The target was a DUF2513 domain-containing protein from Alteromonadales.

Target sequence: MKRNWETVRSMLLAVEELEPTKALSLSDYEQDKKYEASYHAKLLYEAGLVNGTISQTLGNGPVHFTLRELTWKGHEFLDSIRNKNLWEKVKSTLSEKGGAMTFELIKTAAASLVKSSLD

Starting nanobody, numbered sequentially along the chain: QVQLQESGGGLVQAGGSLRLSCAASGSINDDDAMGWYRQAPGKEREFVAGIFLEVIVNYADSVKGRFTISRDNDTVYLQMNSLKPEDTAVYYCAAASSRRRLLHGEADYWGQGTQVTVSS

Modelled complex:
Amino acid sequence: MKRNWETVRSMLLAVEELEPTKALSLSDYEQDKKYEASYHAKLLYEAGLVNGTISQTLGNGPVHFTLRELTWKGHEFLDSIRNKNLWEKVKSTLSEKGGAMTFELIKTAAASLVKSSLD
Amino acid sequence: QVQLQESGGGLVQAGGSLRLSCAASGSINDDDAMGWYRQAPGKEREFVAGIFLEVIVNYADSVKGRFTISRDNDTVYLQMNSLKPEDTAVYYCAAASSRRRLLHGEADYWGQGTQVTVSS
Repeated sequence: MKRNWETVRSMLLAVEELEPTKALSLSDYEQDKKYEASYHAKLLYEAGLVNGTISQTLGNGPVHFTLRELTWKGHEFLDSIRNKNLWEKVKSTLSEKGGAMTFELIKTAAASLVKSSLD
Repeated sequence: QVQLQESGGGLVQAGGSLRLSCAASGSINDDDAMGWYRQAPGKEREFVAGIFLEVIVNYADSVKGRFTISRDNDTVYLQMNSLKPEDTAVYYCAAASSRRRLLHGEADYWGQGTQVTVSS
């Protein structure tokens, strides 16, 4: 399964909006979305963007997870992609360069676009 | 200004199905939450179902397993199966700037409502 940066963005937004003591979990997704959700939850956890738990799986179902909060790094990354108009420009800019989307390229593009818009 | 317009309500026998639709006129942010509330006569308006970012869903316990919410751009749908007389209510479409606000009944926009009547 490939990284889906829309799924990354949507999960980070959902975690940020959690009330205290609540979590984003596998049960918040419809059945046909559960595999993609668990894949990205694991990636966000491994990247240090969210705190929570990722259950171990026996390989026959989507991985259970609870995501409780963004880390400091998670907040900073989300700030680069939070604004929908900026996010669309970031995607467009990186697509025009023909490069793979990566965490660092997204942050760099977002920073450059914000600086340009302040002119 | 956003206006929400519900459709698909009506009279149905218990065990039947209805599909509600709600179309937004004007600009709804893709990141906004949309959903459904309902109000029976003499009762408070209560949460039914919500969808955030097209993939994250919430259901009231009383409808879980029977109702399915989905969203396509600025239109939200509620598929209602195995309807019971206690599902009889006016159903209101709602949109809010966040999932939390939608779940708390703090919607920015409300529809005028569509009547659903389930006969025994």

All structures and changes in binding described here came from computation, not experiment.

## Candidate 1: L53I/Y59D

The CDR2 substitutions L53I/Y59D were predicted to be deleterious relative to the starting design. Originally, binder L53 rested against target S10 and L13, and binder Y59 hydrogen-bonded to target E30. The variant could not be placed reliably, so its contacts were unknown. An aspartate near E30 might be repelled, but neither substitution was tested alone.

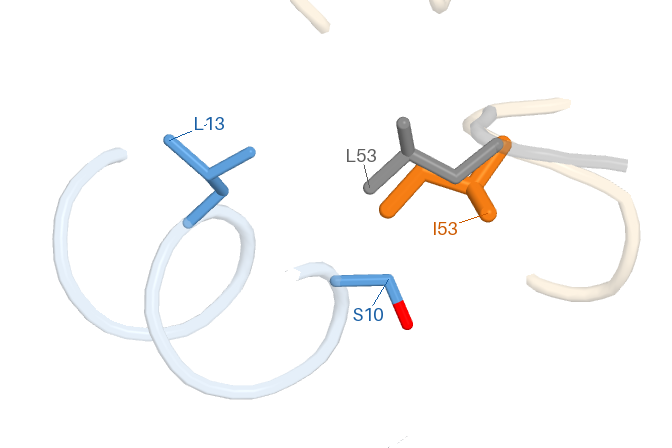
L53I beside target S10 and L13, with the old side chain in gray, the new one in orange and target residues in blue. Dashes in these pictures mark polar contacts in a single prediction; the text goes by what most predictions agree on, which may be fewer bonds.

## Candidate 2: I56W

With I56W, predicted binding was weaker than for the starting design. The CDR2 isoleucine had leaned on the ring of target Y29, and no trustworthy arrangement emerged for tryptophan. Its much larger side chain may not have fitted the space.

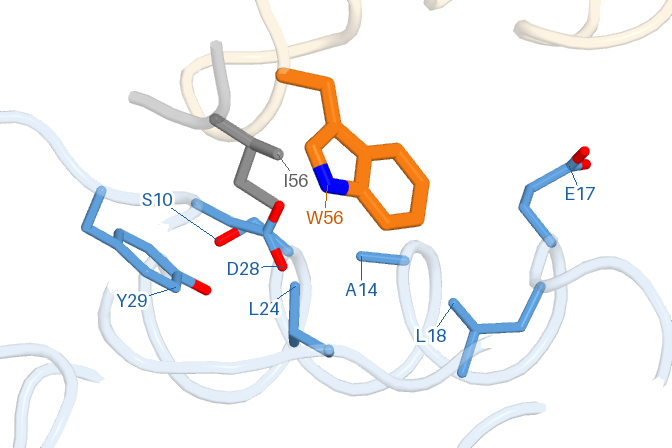
I56W with nearby target residues, including A14, L24 and Y29.

## Candidate 3: I56M/H104E

I56M/H104E scored below the starting design. It altered both the CDR2 contact with target Y29 and the CDR3 histidine that hydrogen-bonded to target E19. Methionine is more flexible than isoleucine, and glutamate could repel E19, but the modelled complex was too uncertain to support either explanation.

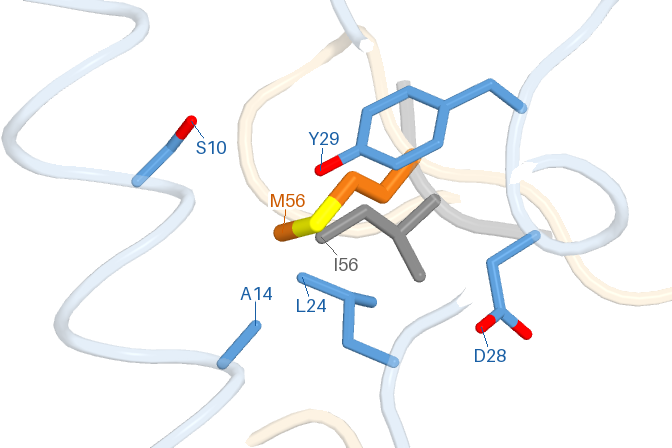
I56M among target S10, A14, L24, D28 and Y29.

## Candidate 4: E54R/Y59K

Predicted affinity increased with E54R/Y59K, and this CDR2 pair was carried forward in the best design so far. Binder K59 formed a salt bridge with target E30, replacing the tyrosine's hydrogen bond. The binder's framework also engaged E30, through packing by T68 and a backbone hydrogen bond from I69, while binder F52 lost contact with target L13.

Neither residue at position 54 touched the target consistently. The new charge pair offered a plausible explanation, although E54R could also have helped at a distance on this largely acidic surface.

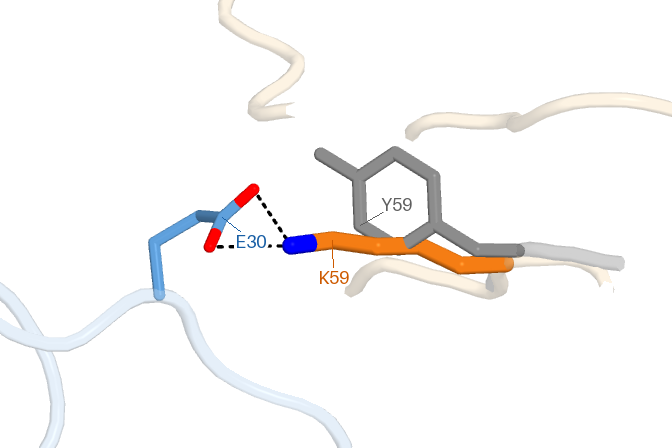
Y59K next to target E30.

## Candidate 5: K59N

K59N was expected to reduce affinity sharply compared with the best design so far. Asparagine is shorter than lysine and uncharged, so it could not reproduce the salt bridge to target E30. No dependable structure was obtained, but this single substitution suggested that the lysine mattered a great deal.

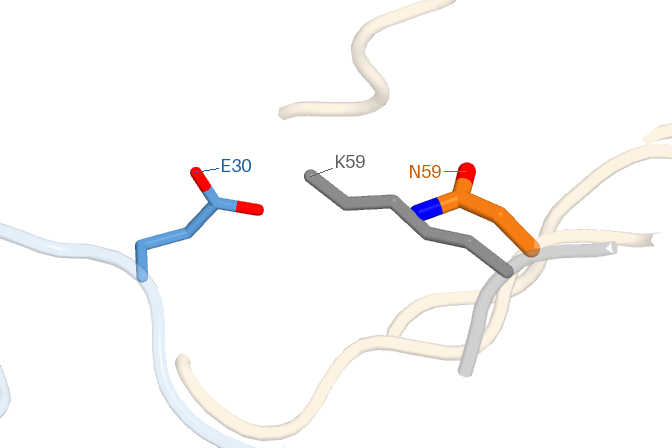
K59N and target E30 in close-up.

## Candidate 6: F52R

F52R, in CDR2, was predicted to be neutral and was not kept. Phenylalanine had lain against target A14 and E17, whereas arginine formed a salt bridge with E17. The binder shifted, however: its V57 lost a backbone hydrogen bond with target D28, and its R54 approached the like-charged target K33. These costs, with some lost hydrophobic packing, may have cancelled the gain.

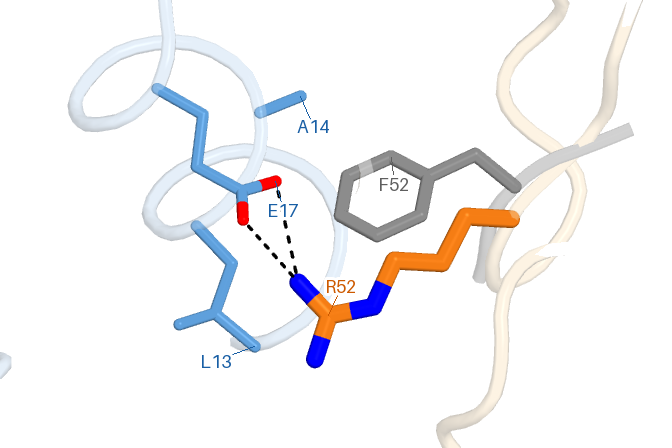
F52R alongside target L13, A14 and E17.

## Candidate 7: N29S/V57T

Predicted affinity was essentially unchanged by N29S/V57T, so the pair was left behind. In CDR1, N29 had only grazed target K84, and serine made no lasting contact. In CDR2, threonine preserved the backbone pairing with target D28 and added a hydrogen bond to that backbone, but lacked valine's packing against target D28 and Y29. This may have been an even trade.

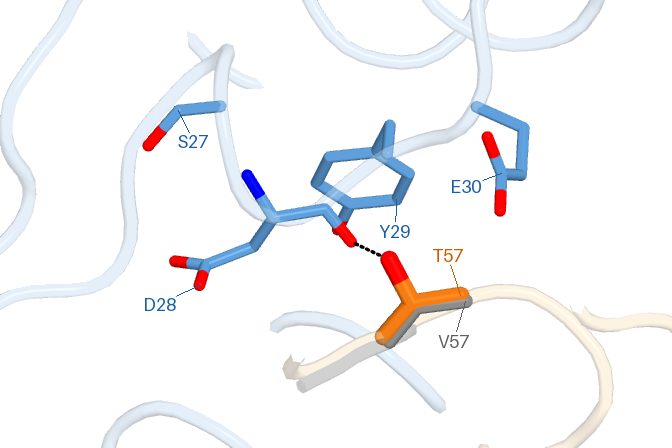
V57T beside the target stretch from S27 to E30.

## Candidate 8: F52D/N58Y

The CDR2 pair F52D/N58Y scored below the best design so far. Aspartate replaced packing against target A14 and E17 with a negative charge near E17, and binder R99 lost its salt bridge to target D28. Binder N58 had scarcely reached D28, and tyrosine found no stable partner. Repulsion was a likely contributor, though the substitutions were not separated.

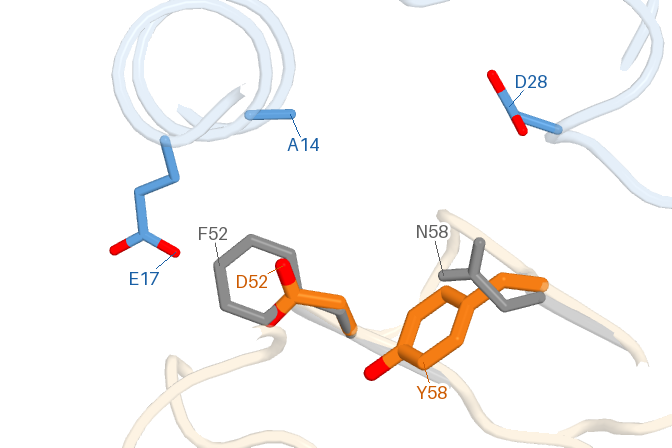
F52D/N58Y with target A14, E17 and D28.

## Candidate 9: K59H/R100Y

K59H/R100Y weakened predicted binding. In CDR3, tyrosine lay against target E17, L18 and E19, where arginine had made only glancing contact. Histidine, shorter than lysine and mostly uncharged, lost the salt bridge to target E30, and the framework contacts with E30 disappeared too. The added CDR3 packing apparently could not compensate.

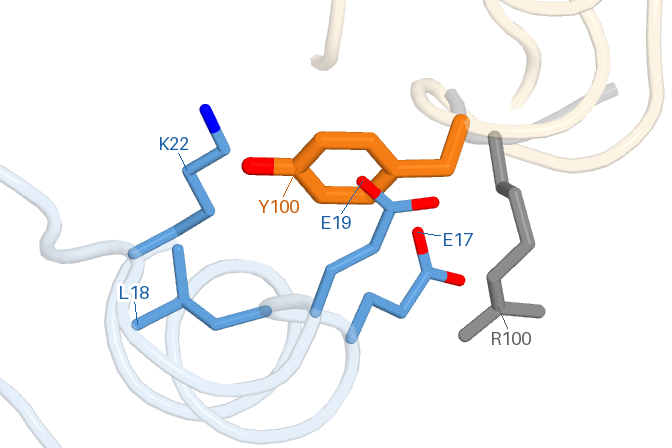
R100Y near target E17, L18, E19 and K22.

## Candidate 10: K59R

The substitution K59R was predicted to be deleterious. Arginine still formed a salt bridge with target E30, but binder T68 and I69 no longer engaged that residue. Positive charge alone therefore seemed insufficient, and lysine's compact tip may have suited the site better than the broad guanidinium group.

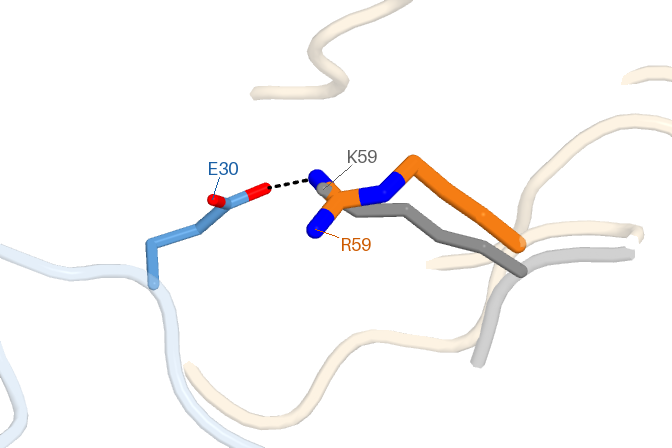
K59R shown with target E30.

## Candidate 11: V55D

V55D, in CDR2, was expected to enhance affinity and joined E54R/Y59K in the best design so far. Aspartate retained valine's packing against target Y29 and K33 while adding a salt bridge to K33. That gain apparently outweighed the nearby negative charge of target E36 and the loss of a backbone hydrogen bond between binder R99 and target E17. A side chain of similar size had added complementary charge without sacrificing fit.

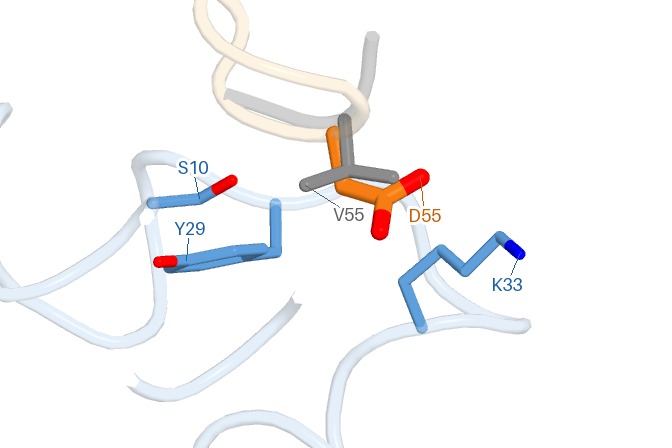
V55D amid target S10, Y29 and K33.

## Candidate 12: K59I

Predicted affinity decreased steeply with K59I. The nonpolar isoleucine hardly reached target E30 and could not replace lysine's salt bridge. Binder I69 lost its hydrogen bond to E30, and binder D55 lost its bridge to target K33. New CDR1 and CDR3 contacts did not make up the difference, suggesting that K59 helped seat the surrounding interface.

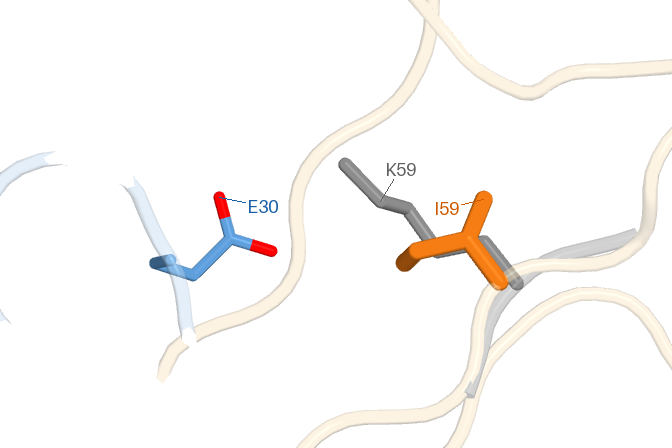
K59I in the vicinity of target E30.

## Candidate 13: N29S/N58H

N29S/N58H scored above the best design so far, and both substitutions were carried forward. The contacts did not explain why. Serine, like asparagine, merely brushed target K84, histidine lacked N58's faint contact with target D28, and binder R100 lost a salt bridge to target E19. N29S had earlier appeared in a neutral pair, but with another partner and background, so neither substitution could be given the credit.

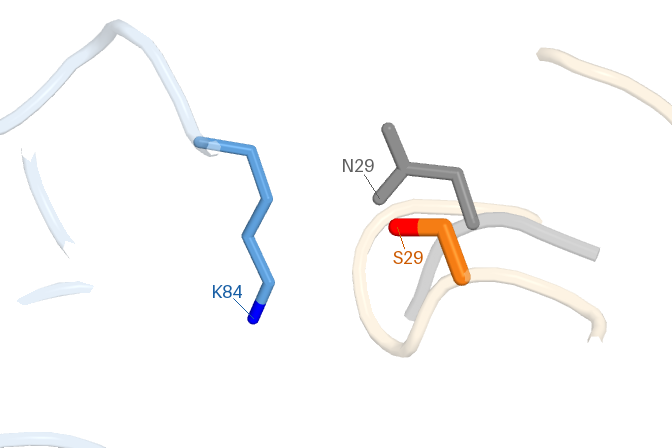
N29S and target K84.

## Candidate 14: L53A/R99F

Predicted binding was weaker with L53A/R99F. Leucine had covered target L13 and A14, whereas the small alanine only skimmed target S10. Binder F52 picked up those hydrophobic contacts, but the salt bridge from binder D55 to target K33 was lost. CDR3 position 99 had minimal contact with target E17 before and after, making the missing leucine the likelier, though unproven, cause.

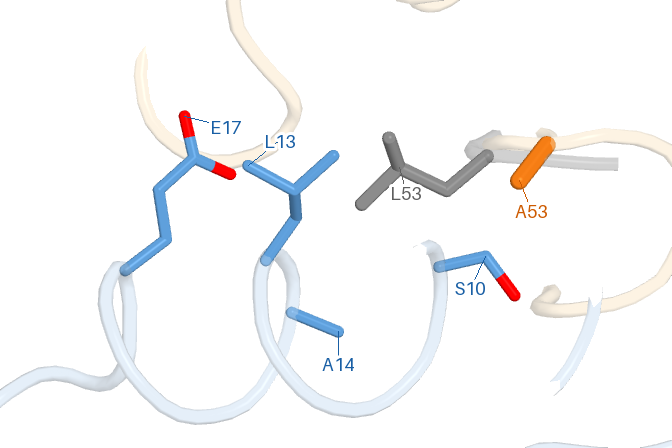
L53A facing target S10, L13, A14 and E17.

## Candidate 15: D55Y/I56L

D55Y/I56L was predicted to be strongly deleterious. Tyrosine still sat against target Y29 and K33 but had no charge to pair with K33. Leucine kept isoleucine's contacts with target L24 and Y29 and also reached A14. The lost salt bridge was the most visible cost, although the altered branching at binder position 56 could have contributed.

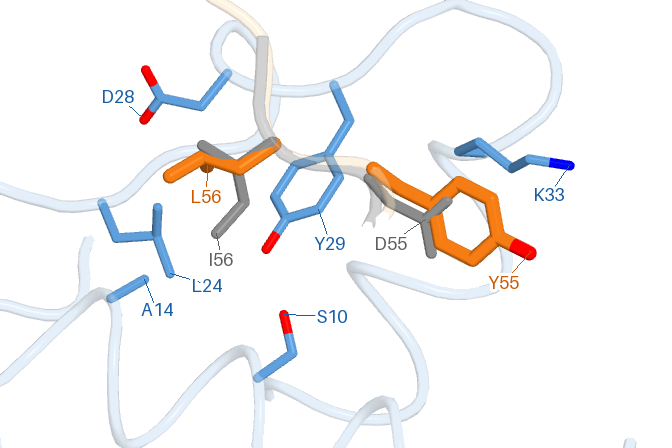
D55Y/I56L with target residues including A14, L24, Y29 and K33.

## Candidate 16: S29K/K59R

S29K/K59R scored far below the best design so far. Binder position 29 stayed at the fringe of target K84, arginine maintained the salt bridge to target E30, and binder R54 lost the packing it had by then acquired against target E6. K59R had already been unfavorable alone, and a lysine near K84 might add repulsion, but the contacts did not clearly account for so large a drop.

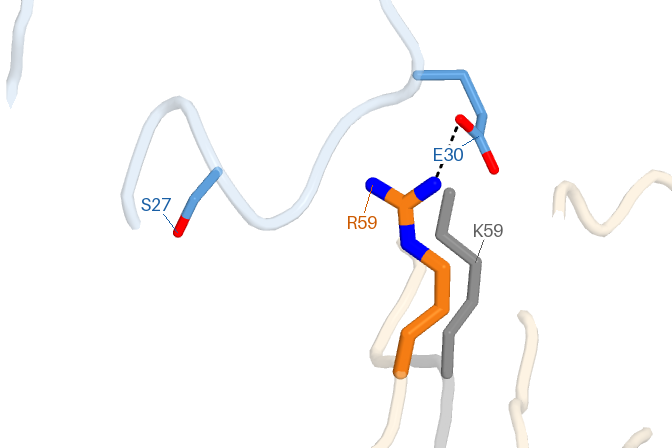
K59R beside target S27 and E30.

## Candidate 17: D55P/V57T

A large decrease in predicted affinity followed D55P/V57T. Proline preserved packing against target Y29 and K33 but gave up the salt bridge, and its ring may have constrained CDR2. Threonine again added a hydrogen bond to the backbone of target D28, while losing valine's contacts with target Y29 and E30. Binder I69 also lost its bond to E30. Since V57T had been part of a neutral pair, suspicion fell mainly on proline, without proof.

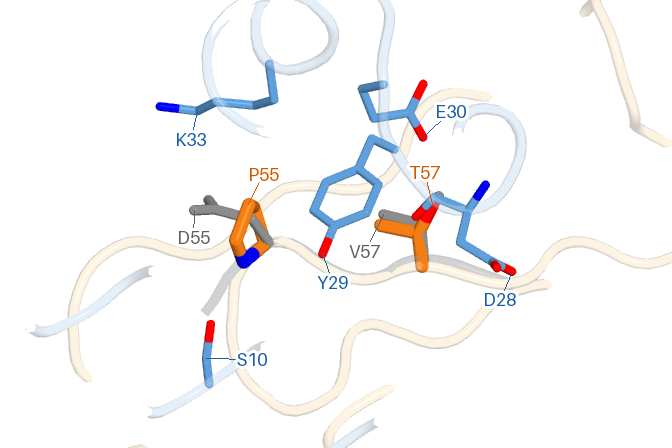
D55P/V57T among target D28, Y29, E30 and K33.

## Candidate 18: S29T/R54Y

S29T/R54Y was expected to reduce affinity greatly. Threonine lost serine's marginal contact with target K84, and tyrosine exchanged arginine's packing against target E6 for a slight touch on target T7. Neighboring binder D55 lost both its packing and its salt bridge with target K33. R54Y may thus have disturbed the adjacent interaction, although it was not tested alone.

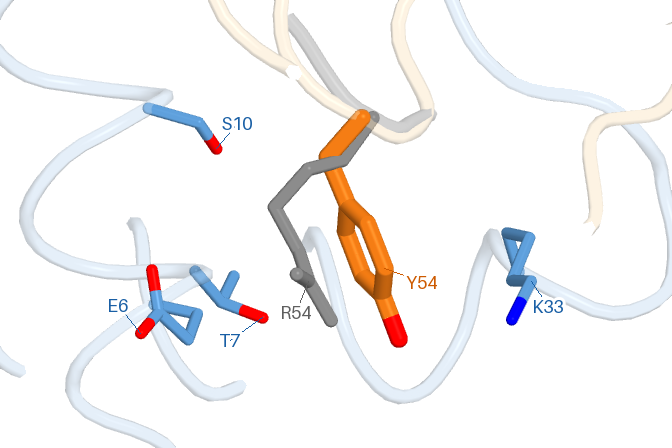
R54Y with target E6, T7, S10 and K33.

## The final design and what the predictions favor

The best design overall was candidate 13, which carried N29S/E54R/V55D/N58H/Y59K. It scored far above the starting nanobody, and its interface was modelled with confidence.

Final sequence: QVQLQESGGGLVQAGGSLRLSCAASGSISDDDAMGWYRQAPGKEREFVAGIFLRDIVHKADSVKGRFTISRDNDTVYLQMNSLKPEDTAVYYCAAASSRRRLLHGEADYWGQGTQVTVSS

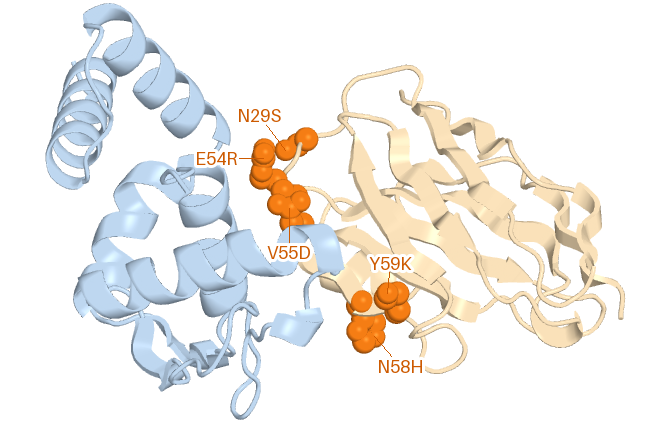
The whole final complex, with the target in pale blue, the binder in pale orange and side chains that differ from the start as orange spheres.

The predictions favored an interface carried by CDR2, with charges matched to the target. The clearest preference was for lysine at binder position 59, paired with target E30 and supported by framework T68 and I69. Even arginine was a poorer substitute. Position 55 favored aspartate opposite target K33. Binder R54 lay against target E6, and CDR1 D31 formed a salt bridge with target R9, though neither contribution was isolated.

Alongside these charges, the favored design kept aliphatic side chains: binder L53 on target L13 and A14, binder I56 on target L24 and Y29, and binder V57 on target Y29 and E30, with its backbone bonded to target D28. Binder S29 and H58 were favored together for no evident structural reason.

The predictions argued against replacing binder K59 or putting tryptophan at position 56. Less directly, through paired substitutions, they disfavored removing the charges at 54 and 55, shrinking L53, and placing an acid beside target E17. Extra contacts elsewhere did not improve predicted binding when the central CDR2 interactions were lost.